# Design review: a minibinder against an anti-sigma factor antagonist

The target was an anti-sigma factor antagonist from Spirochaetota.

Target sequence: MKYVLEEGKGSVTIKIEEELLNTQNSEELKTILNELYIKGNRQIEMDLSRVKATNSSGIGKILFFYKKLSEEGGSLKIKAISKDLKETFKLLRLDKLFNL

Starting binder sequence: MSEEEEEEEEEEEEEEEEEELIKKTKGLLKLEIRLAKEVGKDPSDEIAELIEFLQELFEDAPSFPPEERSIFYEVLINLILRNIEELKKLKSQ

Every structure and every effect on binding described here was computed, not measured.

## Contacts along the binder's second and third helices

The first candidate made the changes E46Q and F53T to the starting design, the initial reference. In the binder's second helix, Glu46 had rested on target Thr23, and Phe53 on target Gly60 and Lys61. The candidate underperformed in silico. It could not be placed reliably on the target, so neither change could be singled out as the cause.

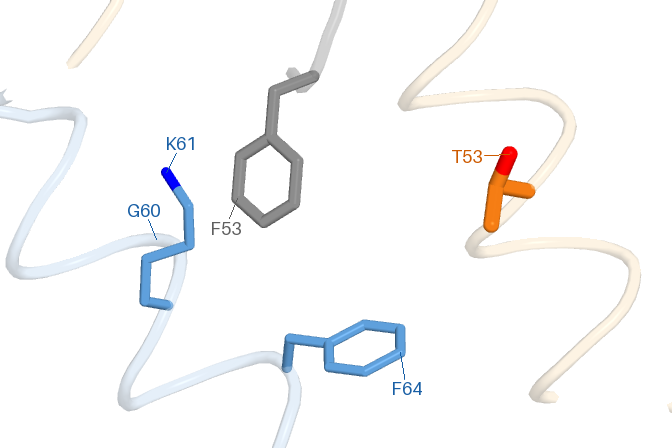
F53T overlaid on the reference pose, with the old side chain gray, the new one orange and target Gly60, Lys61 and Phe64 blue. In every panel, a dashed line is a polar contact in that particular model; the discussion ignores those that don't recur across predictions.

E68Y and E74W put aromatic rings on the third helix, where Glu68 had grazed target Tyr66 and Leu97, and Glu74 had formed a salt bridge with target Arg93. Computed binding went down, and no dependable complex emerged. Losing the charge pair was one plausible cause.

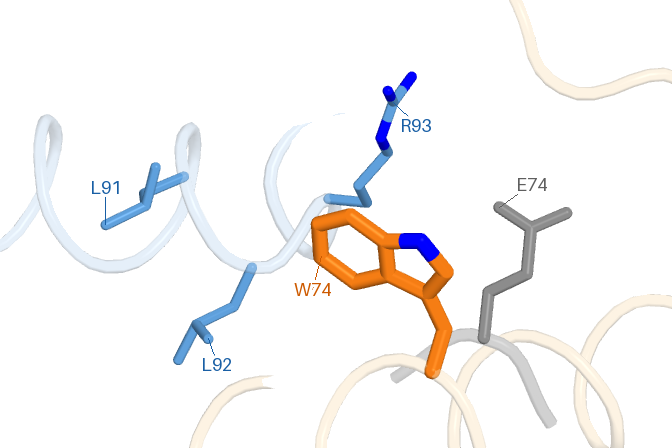
E74W beside target Leu91, Leu92 and Arg93.

The next candidate combined S63H and N78L. Binder Ser63 had hydrogen-bonded to target Glu71, while binder Asn78 lay against target Leu92. The pair was predicted to be deleterious. The binding geometry was uncertain, leaving only a suggestion that a small polar side chain suited at least one of these sites.

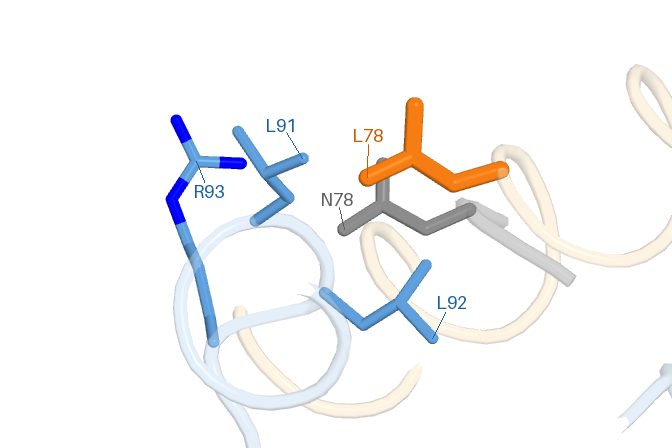
N78L with target Leu91, Leu92 and Arg93.

E68R, V75M and N78H all fell on the third helix. Glu68 had only skimmed the target, whereas Val75 sat against target Arg93 and Leu94, and Asn78 against target Leu92. This candidate underperformed the reference in silico and gave no trustworthy pose. Larger side chains at 75 and 78 may have crowded that surface.

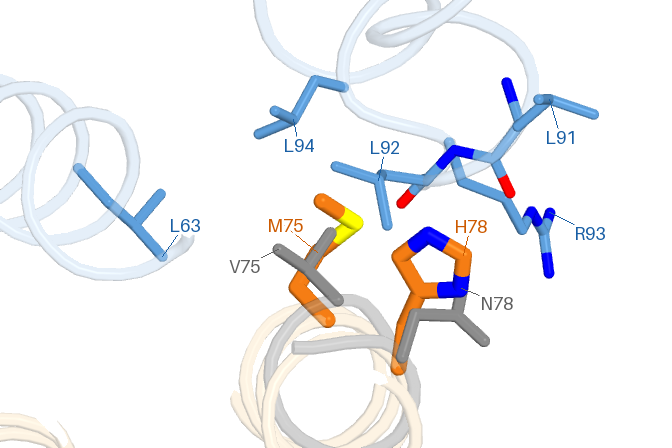
V75M and N78H overlaid on the reference pose, near target Leu63, Leu92, Arg93 and Leu94.

F64A, E68K and R82K altered the binder's loop residue Phe64, which lay on target Tyr66 and Lys67, the peripheral Glu68, and Arg82, which hydrogen-bonded to the backbone of target Thr54. Computed binding fell. With no reliable pose to inspect, lost aromatic packing and the shorter reach of lysine at 82 both remained possible explanations.

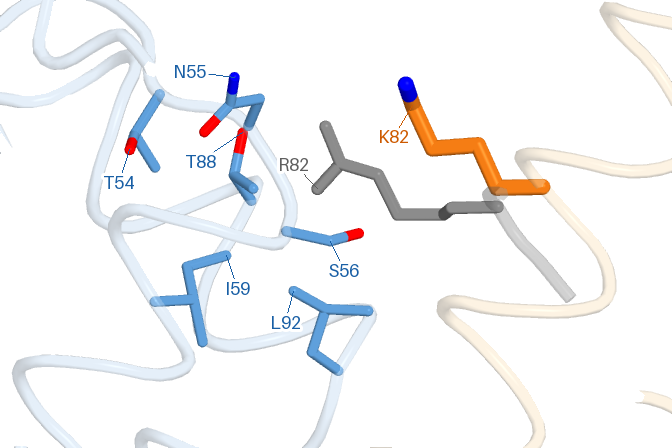
R82K overlaid on the reference pose, near target Thr54, Asn55, Ser56 and Ile59.

## The edges of the interface and the salt bridge to target Arg93

Another candidate paired D60G with E68K. Binder Asp60 had leaned on target Lys67, and Glu68 had brushed target Tyr66 and Leu97. It outperformed the starting design in silico and became the reference.

Gly60 made only glancing contact with target Lys67 and Glu71, but Lys68 hydrogen-bonded to target Asn99 and the backbone of target Leu97. Binder Ile71 and Phe72 also gained packing on that leucine, and binder Leu57 on target Leu63. Unlike glutamate, lysine can donate a hydrogen bond to a backbone carbonyl, which may have helped, although its effect was not separated from that of D60G.

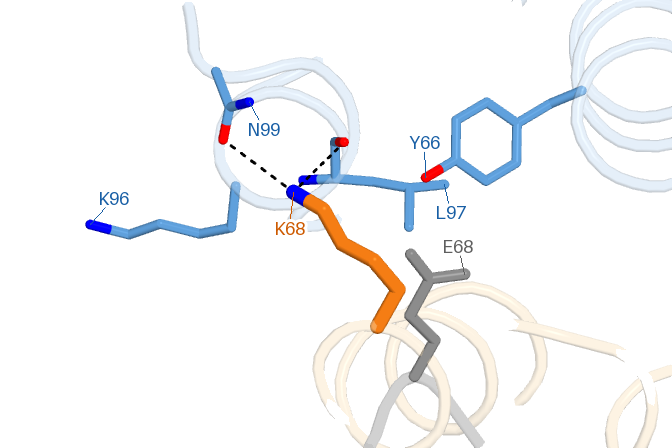
E68K among target Tyr66, Lys96, Leu97 and Asn99.

K68V and E74D then replaced that hydrogen-bonding lysine and shortened the acid paired with target Arg93. Computed binding dropped sharply, and the binder had no well-defined placement. Valine could not supply the lysine's side-chain bonds, and a shorter acid may have compounded the loss.

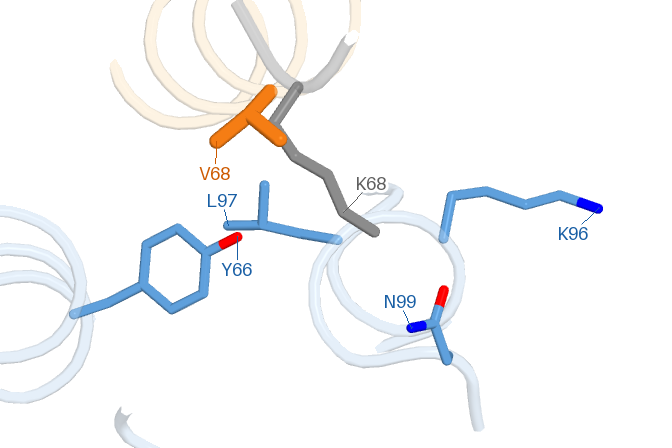
K68V overlaid on the reference pose, with target Tyr66, Lys96, Leu97 and Asn99.

E74D was also tried with E46L. In the reference, binder Glu46 touched and hydrogen-bonded to target Thr23, while Glu74 bridged to target Arg93. The combination was predicted to be deleterious.

Asp74 kept the salt bridge, but Leu46 lay on target Ser56 and Gly60. Binder Leu50, Phe53 and Leu57 lost packing on target Ser56, Lys61 and Leu63, respectively, while binder Phe53 and Phe64 found new partners farther along that target helix. This suggested that the binder had slid into a less favorable position.

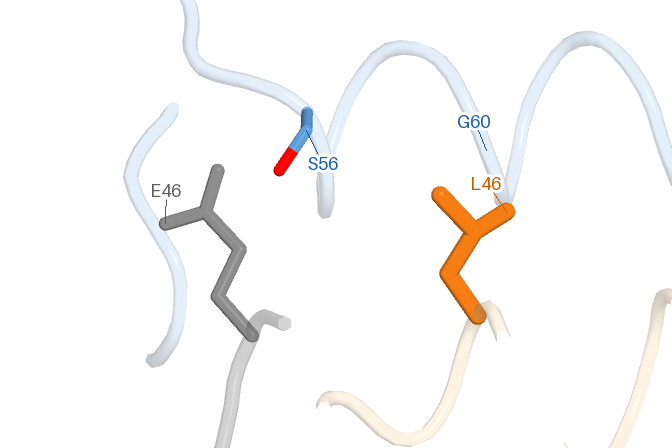
E46L near target Ser56 and Gly60, with the old binder superimposed on the new pose.

## The patch around target Ser56 and Ile59

L54F, R82M and N83F came together. Binder Leu54 and Asn83 had no consistent target contact, and Arg82 by now rested on target Leu92. Computed binding went up by a large margin, and all three changes entered the reference.

Met82 lay across target Asn55, Ser56 and Ile59, Phe83 covered the same serine, and Phe54 lightly touched target Ser56 and Gly60. Small target residues leave room for large nonpolar side chains, so fuller burial of this patch was a likely reason, though no single change could take the credit. Binder Lys68 lost its hydrogen bonds, which were apparently dispensable in this setting.

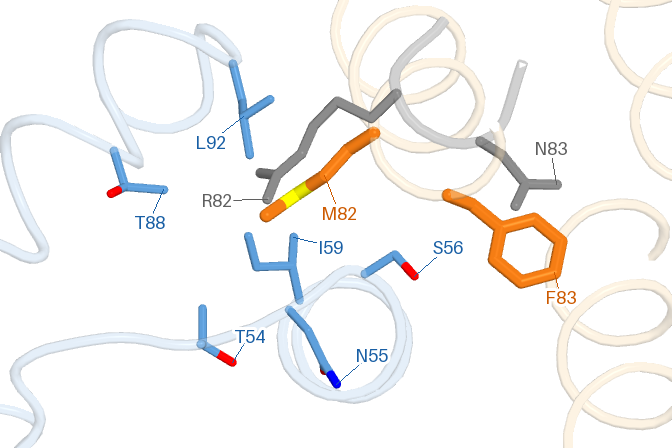
R82M and N83F with target Thr54, Asn55, Ser56, Ile59 and Leu92.

F53W and M82S followed. Binder Phe53 now contacted target Lys30, Lys61 and Phe64, while Met82 spanned target Asn55, Ser56 and Ile59. The candidate underperformed severely in silico, with no credible pose. Serine probably gave up the methionine's packing, although the bulkier tryptophan may also have fitted poorly.

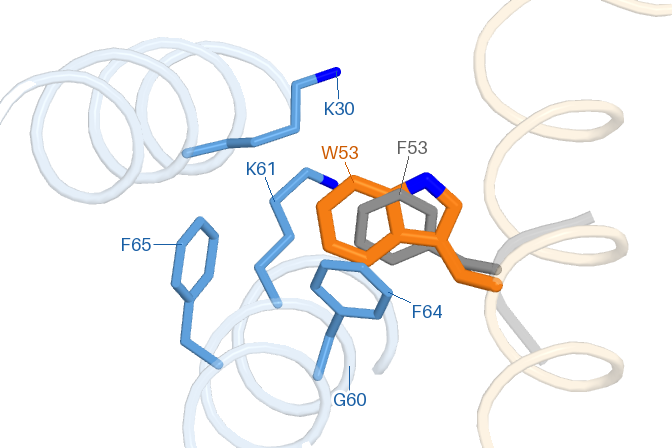
F53W among target Lys30, Gly60, Lys61, Phe64 and Phe65.

E32A and L79V changed a first-helix glutamate with no lasting target contact and a third-helix leucine that sat on target Ser56 and Ile59. The pair was predicted to be beneficial and was carried forward.

Val79 kept the same partners, while binder Phe72 traded target Leu63 and Lys67 for target Leu97, and binder Leu57 left target Phe64. The smaller valine may have let the helices settle differently, but an indirect contribution from helix-favoring Ala32 could not be excluded.

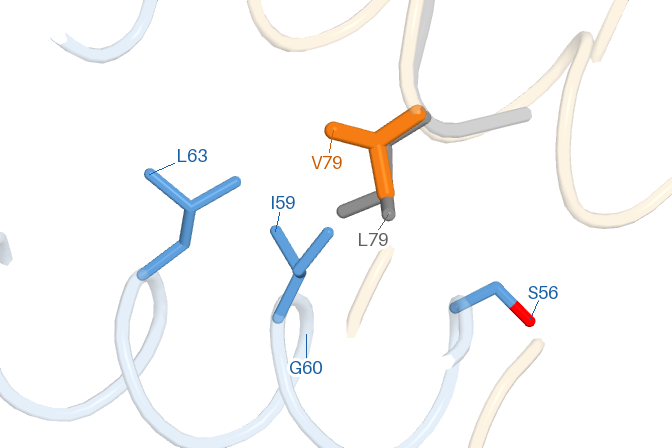
L79V facing target Ser56, Ile59, Gly60 and Leu63.

## Outlying binder positions and the flank near target Thr23 and Lys30

E14Y, E16K and P66L changed two first-helix glutamates and a third-helix proline, none in regular contact with the target. Together they were predicted to be strongly deleterious. The new residues made no steady contact either, so the interface offered no explanation. An effect on the binder's own shape was conceivable, since proline often helps define the start of a helix.

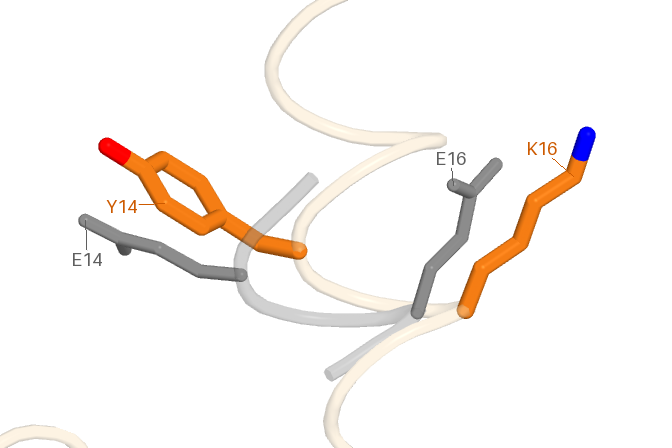
E14Y and E16K, with no target residue near enough to be drawn.

The next candidate carried E46D and K68L. Binder Glu46 lay against target Thr23, and Lys68 by now only grazed target Tyr66. Computed binding was essentially unchanged, and the reference stood. Asp46 still touched the threonine but sat near the like charge of target Glu27, while Leu68 had no stable partner. Position 68 seemed to matter little once its hydrogen bonds had gone.

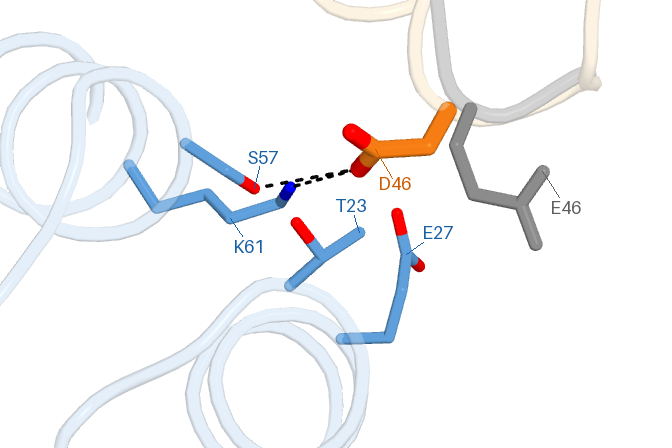
E46D with target Thr23, Glu27, Ser57 and Lys61.

E16K and V39L altered first-helix residues that did not engage the target. They were predicted to be neutral and were not kept. Neither gained a contact, and the result made E16K alone an unlikely cause of the earlier drop with E14Y and P66L.

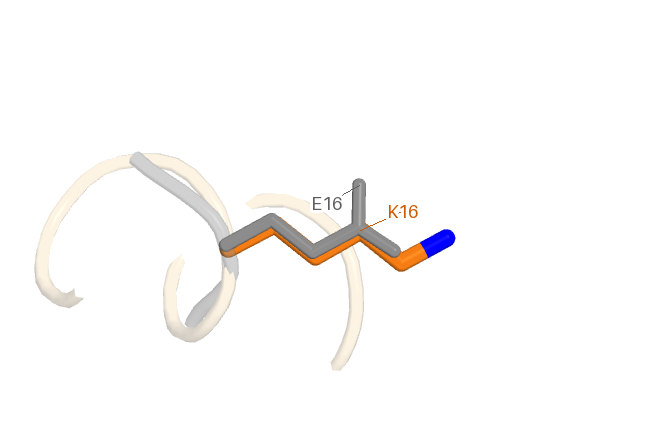
E16K, too far from the target for any of its residues to appear.

E46D returned alongside I77V, pairing the binder's contact to target Thr23 with a position that had no consistent partner. The candidate performed about level with the reference in silico and was set aside. Asp46 added a hydrogen bond to target Ser57 and a salt bridge to target Lys61. These gains may have been offset by its closeness to target Glu27 and by binder Val79 losing contact with target Ser56.

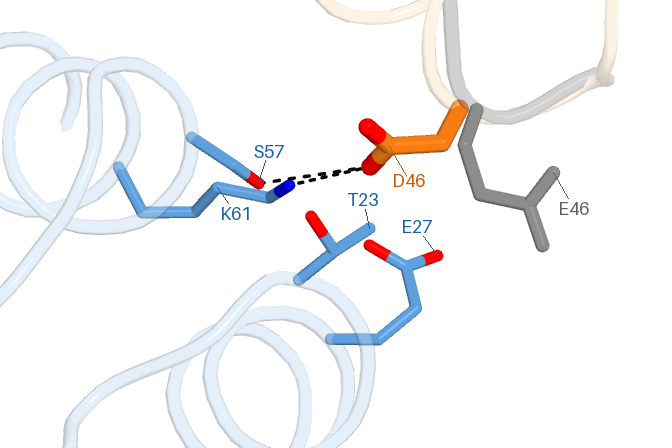
E46D in this candidate, beside target Thr23, Glu27, Ser57 and Lys61.

E9G, L35V and F53G changed two first-helix positions outside the interface and the ring that lay on target Lys30, Lys61 and Phe64. The set was predicted to be neutral, leaving the reference in place. Gly53 made no steady contact, and binder Glu49 lost its salt bridge to target Lys30. The contacts did not explain this tolerance, but the ring apparently contributed less here than its packing implied.

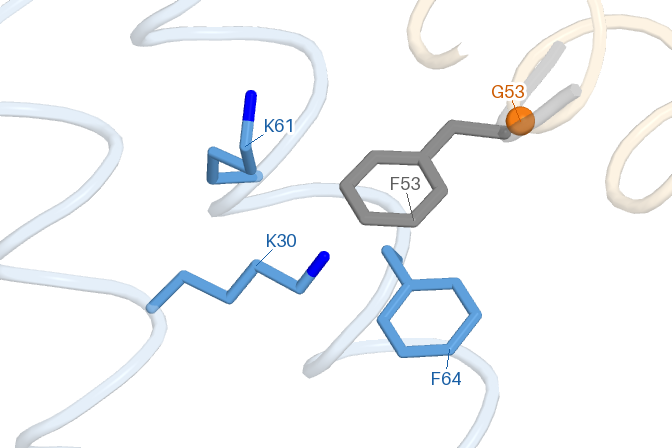
F53G opposite target Lys30, Lys61 and Phe64.

## The interface as a whole

The best design was the reference established by E32A and L79V, which also carried L54F, D60G, E68K, R82M and N83F. It far outperformed the starting design in silico, and its interface was predicted with confidence.

Final binder sequence: MSEEEEEEEEEEEEEEEEEELIKKTKGLLKLAIRLAKEVGKDPSDEIAELIEFFQELFEGAPSFPPEKRSIFYEVLINVILMFIEELKKLKSQ

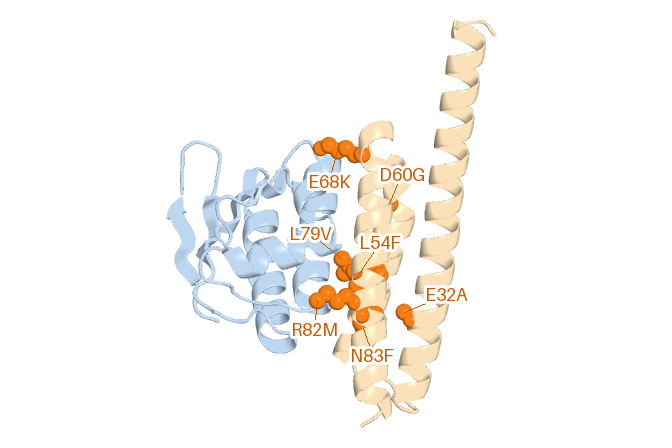
The final complex, with the target pale blue, the binder pale orange and side chains that differ from the start as orange spheres.

The predictions favored nonpolar coverage around target Ser56 and Ile59: methionine at binder position 82, aromatic rings at 54 and 83, and a compact valine at 79, all introduced in combinations. Binder Leu50 packed on that serine, and binder Glu86 hydrogen-bonded to it. Binder Leu57, Phe64, Ile71, Phe72 and Val75 extended the hydrophobic face over target Leu63, Tyr66, Lys67 and the stretch from Arg93 to Leu97.

Among the binder's polar residues, the predictions favored keeping Glu74 opposite target Arg93, and Asn78, which hydrogen-bonded to the backbone of target Leu92. Every candidate that altered either underperformed, though always with other changes present. Late candidates tolerated aspartate at binder position 46, leucine at 68 and glycine at 53.

The combinations to avoid, by these predictions, included those that removed the acid at binder position 46, put threonine or tryptophan at 53, stripped the ring from 64, enlarged 75, or placed lysine or serine at 82. Positions outside the interface also called for care, as the candidate that changed binder Glu14 and Pro66 showed.